# Tuning an antibody Fv against a Caenorhabditis remanei NR LBD domain-containing protein

The target is an NR LBD domain-containing protein from Caenorhabditis remanei: MLTATAPTVVPEEQYGEVKGKLRSLAILKKHPRAFLPELEMFLKAVEMIYSTAETLRQSAATKENTEQIKALMLRSSCYEDILVRVVLGGEKLVDVLGKNSKYRKNCI

The starting Fv, numbered sequentially along each chain: VH: QVQLQESGPGLVKPSETLSLTCAVSGHSISSIGRWGWIRQPPGRGLEWIGSISLSGSTFTNPSLKSRATISVDTSKNQFSLKLNSVTAADTAVYYCARDHILDFRKRYWGQGTLVTVSS VL: DIQLTQSPSFLSASVGDRVTIICRASQGIYDNLAWYQQKPGKAPKLLIYAADKLQSGVPSRFSGSGSGTEFTLTISSLQPEDFATYYCQQGYKLPLTFGQGTKVEIK

Predicted starting complex, target first:
């Protein structure tokens, strides 16, 4: 007989704002510029990172899971910046990556 | 649980630099989010100044041209605003706030600090 | 830049009244609109985001609606603590912009 362990949900305020970020991503994806083909890789990366963090948030409120969620949110930050510049700022992706070589090194 | 507190001089002379710091408690500034500044002239509406992310990426309101600089000190859990070459038009209550990164809603605000540019 | 125009600029109403505030955007912004309440001497407080989503901890008498260029904030039964100035904010395009505000006075 399998024994199921009830998941311990990590409160948004204690372990970061993963649920809030998922909601924000859903809002961003409605933006017409979010459909630019060149952004597909960045949107998929952010979505995968947020989904992974949400799974960890719902599993167990452990020190390890909290640190992993924090690391995932930090990893997503440069993808988030690129998305904000192109989608909300109206910049071209090639210009964003050319002007900010750290995005090339850290995100790609 | 997250708290933001502005600090800095309440009086700045024309042509000088306005300098403010926002101390963040209850949350690590280095973990997530975008950190921003908003101002409100006495009896008037709100104006977005700009924001900064952990990557050092900044956005500033073009209305301030290049006068505004936003920076982060993760070791002190603080972020800062410098506004150069101030005039009486820069007299306002200055708020720091935390943005949601992708939709810019501002759930957490500091209490605000009045900065007067004396004539 | 996207301009947000609120109407009315001033509003007097009695406790228990339904109050409606309108925000119009100079171009379509889909549902990228937030509403804030600001009491004298205090920072703004987020009420509504994404046009119609109630922020946690905000009383259910507050609601938002609209999309595109016209948005409303509704207070279903005005309470004495709702005396404040209300601002809309768009998050669709940088620079972020706010409406000029609507001051609500309780008779």

All structures and binding changes here are computed predictions, not measurements.

## 1. VH G33Y

VH G33Y leaves the Fv an equally good binder in the prediction, so the starting design remains the template. The glycine in CDR-H1 has no stable contact, and tyrosine only grazes target E17. Meanwhile, VH R98 loses its salt bridge to E17 and VH H100 leaves target G20.

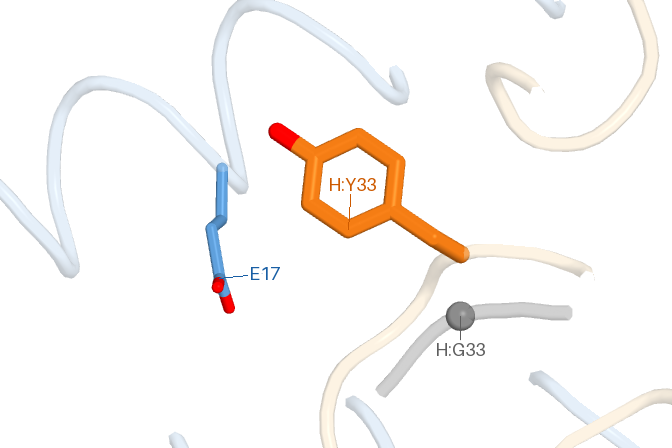
VH G33Y near target E17, with the old side chain in gray, the new one in orange and target residues in blue. Only one of the repeated predictions is pictured each time, with dashes for its possible hydrogen bonds; a bond that most other predictions lack is treated as absent in the text.

## 2. VL Y92Q

Grafting VL Y92Q onto the template loosens its predicted grip on the target. In CDR-L3, the tyrosine lies against target H31 and P32, and its backbone hydrogen-bonds to H31. Glutamine keeps that bond and adds another to H31, but lets go of P32. An extra polar contact seems a poor substitute for the ring.

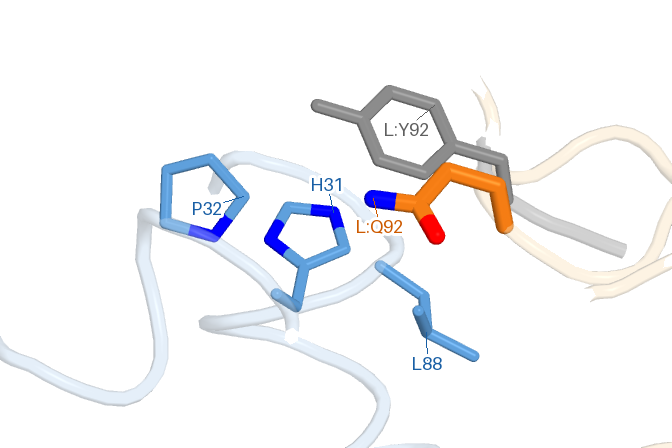
VL Y92Q with target H31, P32 and L88.

## 3. VH F59Y

Swapped into the template, VH F59Y severely impairs predicted binding. The CDR-H2 phenylalanine rests against target V84 and R85. With tyrosine, the complex cannot be modelled reliably, so the new contacts are unknown. The site may have no room or partner for a hydroxyl.

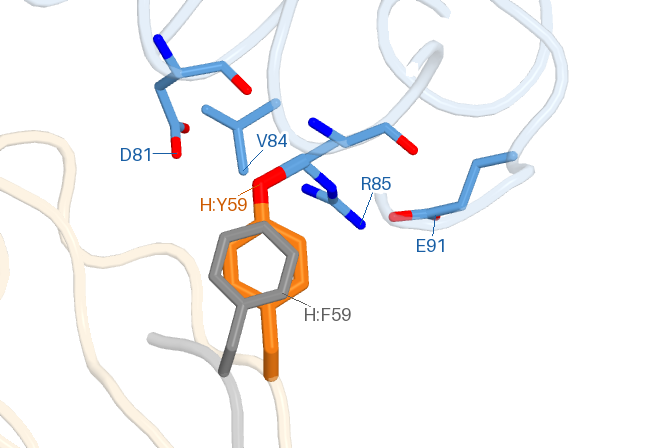
VH F59Y with target D81, V84, R85 and E91.

## 4. VH F59N

VH F59N leaves the Fv a far weaker predicted binder, again without a trustworthy pose. Asparagine is small and polar, and is unlikely to cover target V84 and R85 as phenylalanine does. Both replacements add polarity, which suggests that this spot prefers a nonpolar ring.

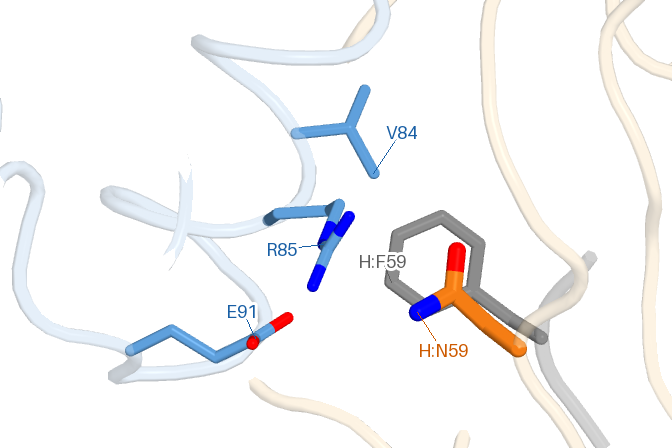
VH F59N with target V84, R85 and E91.

## 5. VH R105I

Grafting VH R105I onto the template weakens its modelled hold. The CDR-H3 arginine sits near the like charge of target R23, whereas isoleucine just brushes target I27. However, VH R107 now approaches R23, and VH I32, L54 and R98 lose packing against the target. Removing one repulsion apparently brings in another and unsettles other loops.

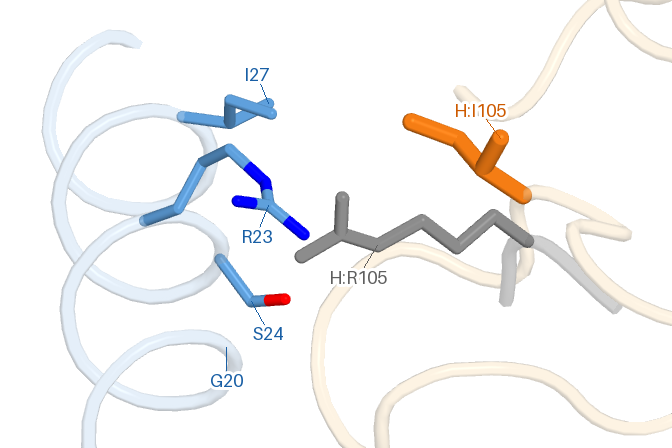
VH R105I with target G20, R23, S24 and I27.

## 6. VH I101V

Swapped into the template, VH I101V boosts predicted binding, and this candidate becomes the new template. Both side chains press against target E80 from CDR-H3, so the contacts do not explain the gain. Valine keeps the branched shape with one carbon fewer and may simply fit more easily.

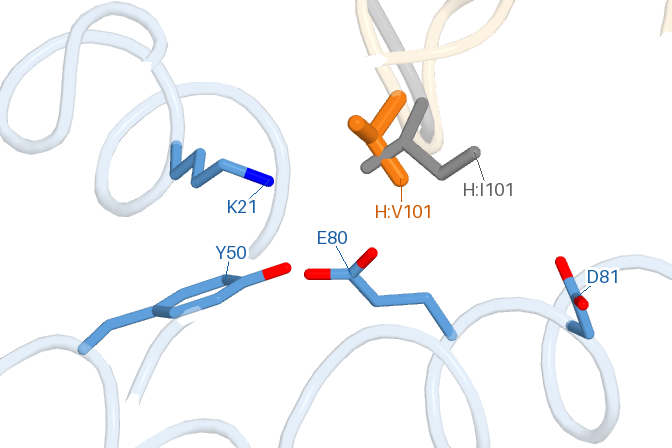
VH I101V with target K21, Y50, E80 and D81.

## 7. VH H100Y

VH H100Y leaves predicted binding about the same and is not kept. Both rings lie against target G20. Histidine hydrogen-bonds to target S24, while the longer tyrosine bonds to target E17 instead, in what looks like an even trade for CDR-H3.

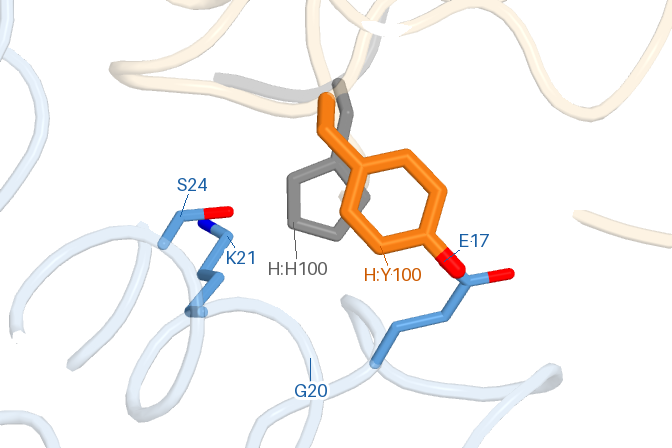
VH H100Y with target E17, G20, K21 and S24.

## 8. VH F104Y

Grafting VH F104Y onto the template loosens its computed grip. This CDR-H3 phenylalanine covers target V84 and L88, but tyrosine finds no lasting contact. VH S55 also loses its backbone hydrogen bond with target K102. A hydroxyl is probably costly to bury against such a hydrophobic patch.

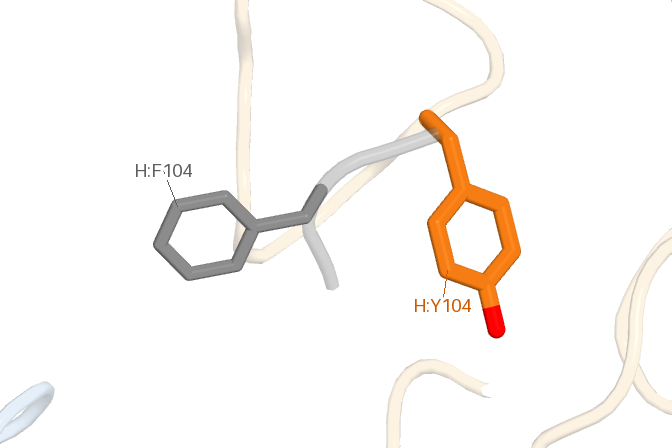
VH F104Y, with the old binder laid onto the new pose and no target residue close enough to draw.

## 9. VH S57Y

Swapped into the template, VH S57Y strengthens predicted binding and is carried forward alongside VH I101V. The CDR-H2 serine hydrogen-bonds to target R85 and Y103, whereas tyrosine lies against R85. Arginine offers a long, partly flat surface that may suit a ring. An unfavorable approach of VL K53 to target R23 also disappears.

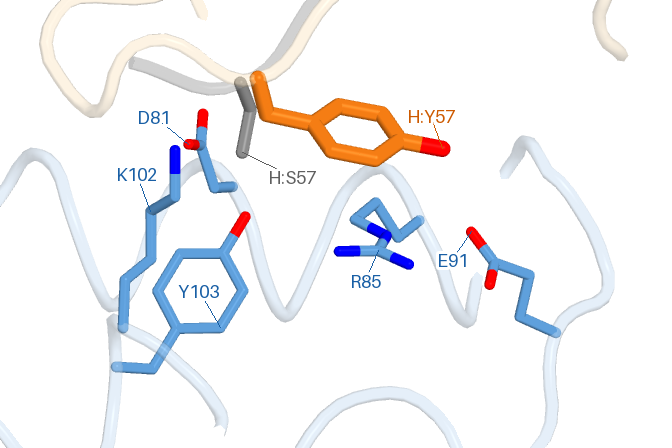
VH S57Y with target D81, R85, E91, K102 and Y103.

## 10. VH L102Y

VH L102Y leaves the Fv a weaker binder in the model. From CDR-H3, leucine nestles among target S24, L25, Y50 and E80. Tyrosine also reaches target L28, L83 and V84, and hydrogen-bonds to Y50 and, through its backbone, S24. Yet VH D103 and R105 lose their own bonds to S24. The larger ring may gain contact by displacing its neighbors.

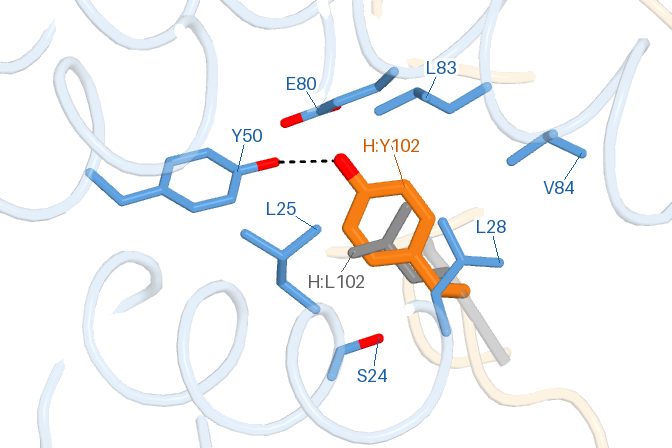
VH L102Y with target S24, L25, L28, Y50, E80, L83 and V84.

## 11. VL Y92R

Grafting VL Y92R onto the template greatly loosens its predicted grip. Arginine still touches target H31 and P32, but a side-chain hydrogen bond to H31 replaces the backbone one. VL L94 loses its backbone pairing with target L88, and VL Y49 no longer rests against target R23. As with glutamine, a flexible polar side chain seems unable to do the ring's job.

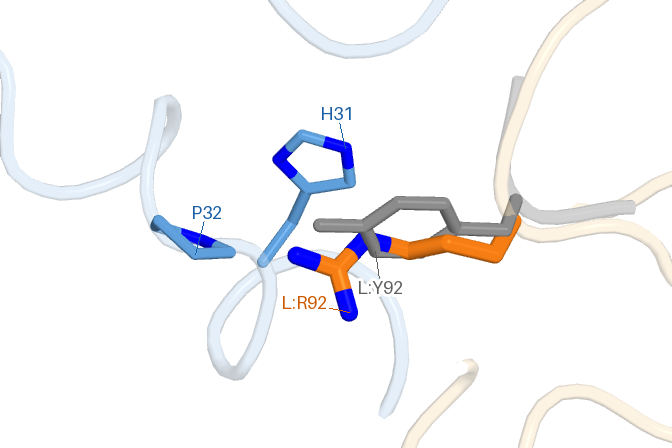
VL Y92R with target H31 and P32.

## 12. VH R34H

Swapped into the template, VH R34H improves predicted binding and joins VH I101V and S57Y in the new template. The CDR-H1 arginine forms a salt bridge with target D81, which histidine only skims. VH L54, however, regains contact with target L74. The shorter side chain may let CDR-H2 settle better, though the contacts do not fully account for the gain.

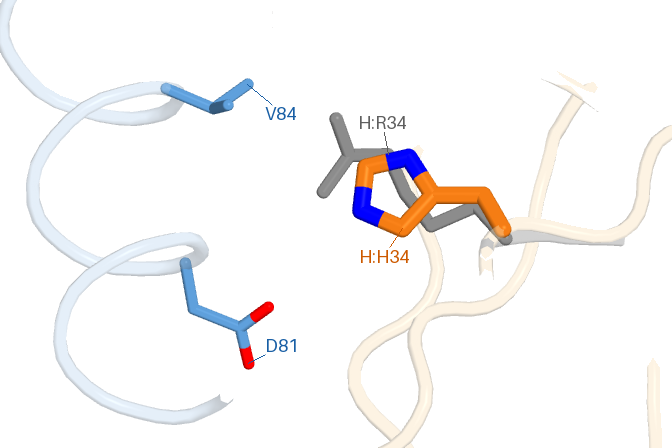
VH R34H with target D81 and V84.

## 13. VH H100Y

On the updated template, VH H100Y leaves the Fv an equally good predicted binder and is set aside. Histidine now only brushes target E17 and S24, while tyrosine rests against target G20. Either ring appears acceptable here.

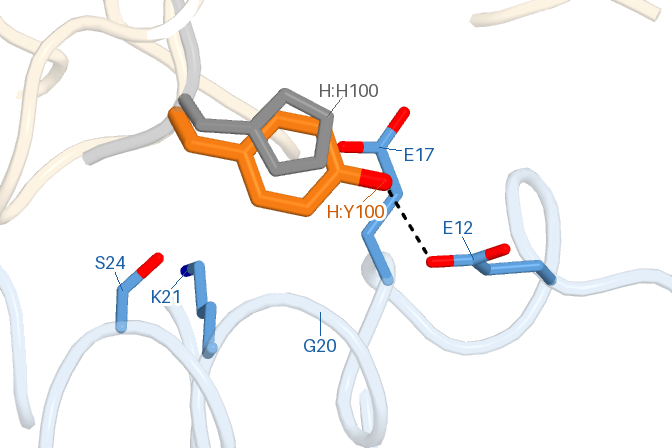
VH H100Y with target E12, E17, G20, K21 and S24.

## 14. VL D31G

Grafting VL D31G onto the template leaves its modelled grip essentially unchanged, and the aspartate stays. Glycine gives up the CDR-L1 salt bridge to target K30 and makes no stable contact. The bridge probably contributes little, as is common when water competes for the charges.

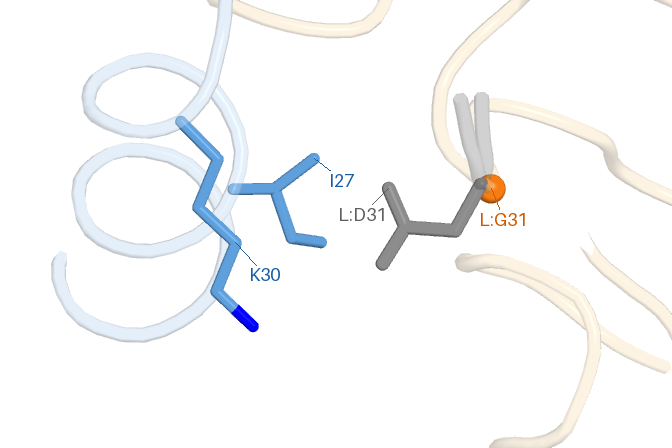
VL D31G with target I27 and K30.

## 15. VL K93Q

Swapped into the template, VL K93Q does not appreciably alter predicted binding and is not adopted. The CDR-L3 lysine grazes target L88, and glutamine grazes both L88 and target R33. Neither engages firmly, so the charge here seems unimportant.

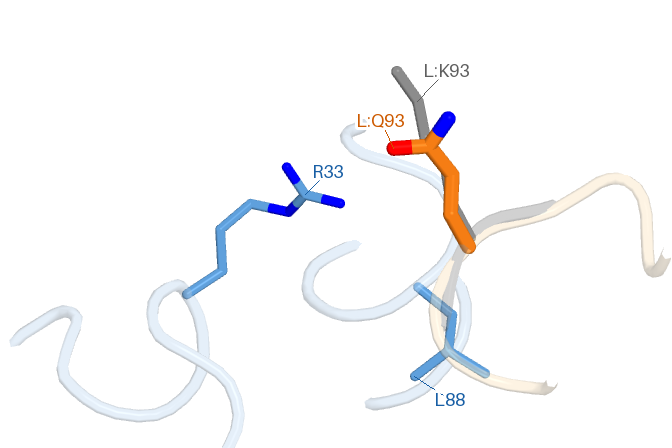
VL K93Q with target R33 and L88.

## 16. VL Y30G

VL Y30G leaves the Fv about as good a binder in the prediction, and the template stands. This CDR-L1 tyrosine starts out against target P32 but by now only skims target K30. Glycine has no lasting contact, so removing the ring probably sacrifices little.

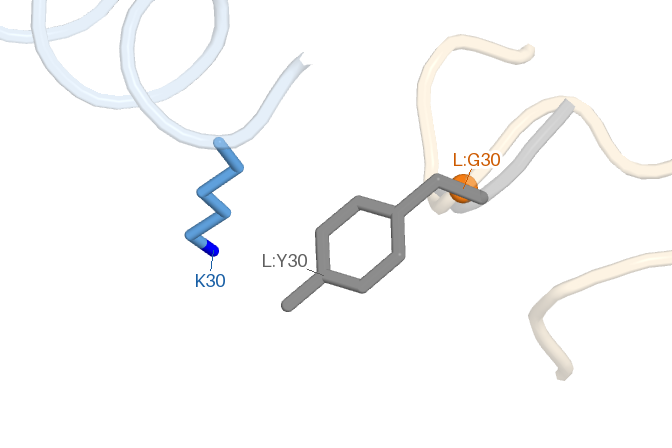
VL Y30G with target K30.

## 17. VH R98H

Grafting VH R98H onto the template loosens its predicted grip, so the arginine stays. From the base of CDR-H3, it forms a salt bridge with target E17, which the shorter, mostly neutral histidine scarcely reaches. The lost pairing is a plausible cause, although VH G33Y broke it on the starting design without a net penalty.

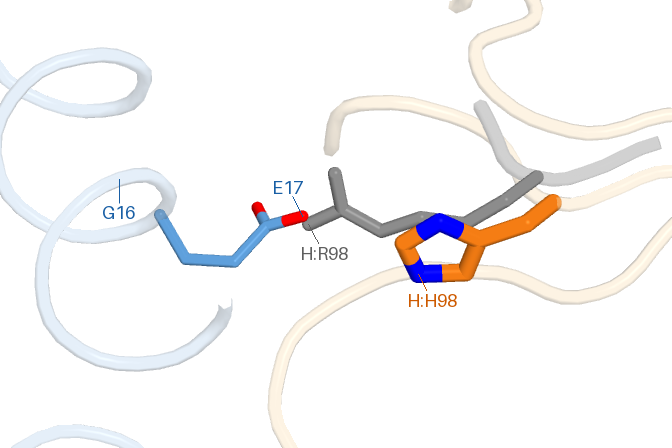
VH R98H with target G16 and E17.

## What the predictions favor

The best design carries VH R34H, S57Y and I101V. It is predicted to bind far better than the starting Fv, with a confidently modelled interface.

Its sequence: VH: QVQLQESGPGLVKPSETLSLTCAVSGHSISSIGHWGWIRQPPGRGLEWIGSISLSGYTFTNPSLKSRATISVDTSKNQFSLKLNSVTAADTAVYYCARDHVLDFRKRYWGQGTLVTVSS VL: DIQLTQSPSFLSASVGDRVTIICRASQGIYDNLAWYQQKPGKAPKLLIYAADKLQSGVPSRFSGSGSGTEFTLTISSLQPEDFATYYCQQGYKLPLTFGQGTKVEIK

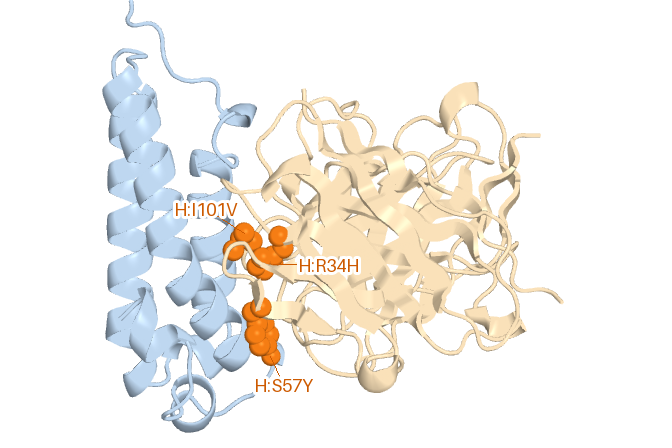
The final complex, with the target in pale blue, the binder in pale orange and the side chains that differ from the start as orange spheres.

The predictions favor nonpolar rings at VH F59 and F104, covering target V84, R85 and L88. Even an added hydroxyl is disfavored at either position. VH Y57 complements them, lying against R85 and, in the final model, hydrogen-bonding to it. Near target E80, modest aliphatic side chains do best: valine at VH 101, and leucine at VH 102, which also reaches target S24, L25 and L28.

On the light chain, target H31 and P32 favor tyrosine at VL 92 over glutamine or arginine. Next to it, VL L94 pairs its backbone with target L88.

Charges need judging one at a time. Arginine is preferred at VH 98, opposite target E17, and at VH 105, which ends up hydrogen-bonded to target S24 alongside VH D103. Histidine is preferred at VH 34 despite the lost salt bridge, with VH S53 and S55 still bonding to target D81. VH 33 and 100 and VL 30, 31 and 93 tolerate the mutations tried without benefit.

The changes to avoid are added polarity on the hydrophobic patch, extra bulk at VH 102 and loss of the ring at VL 92, even when the replacement offers new hydrogen bonds.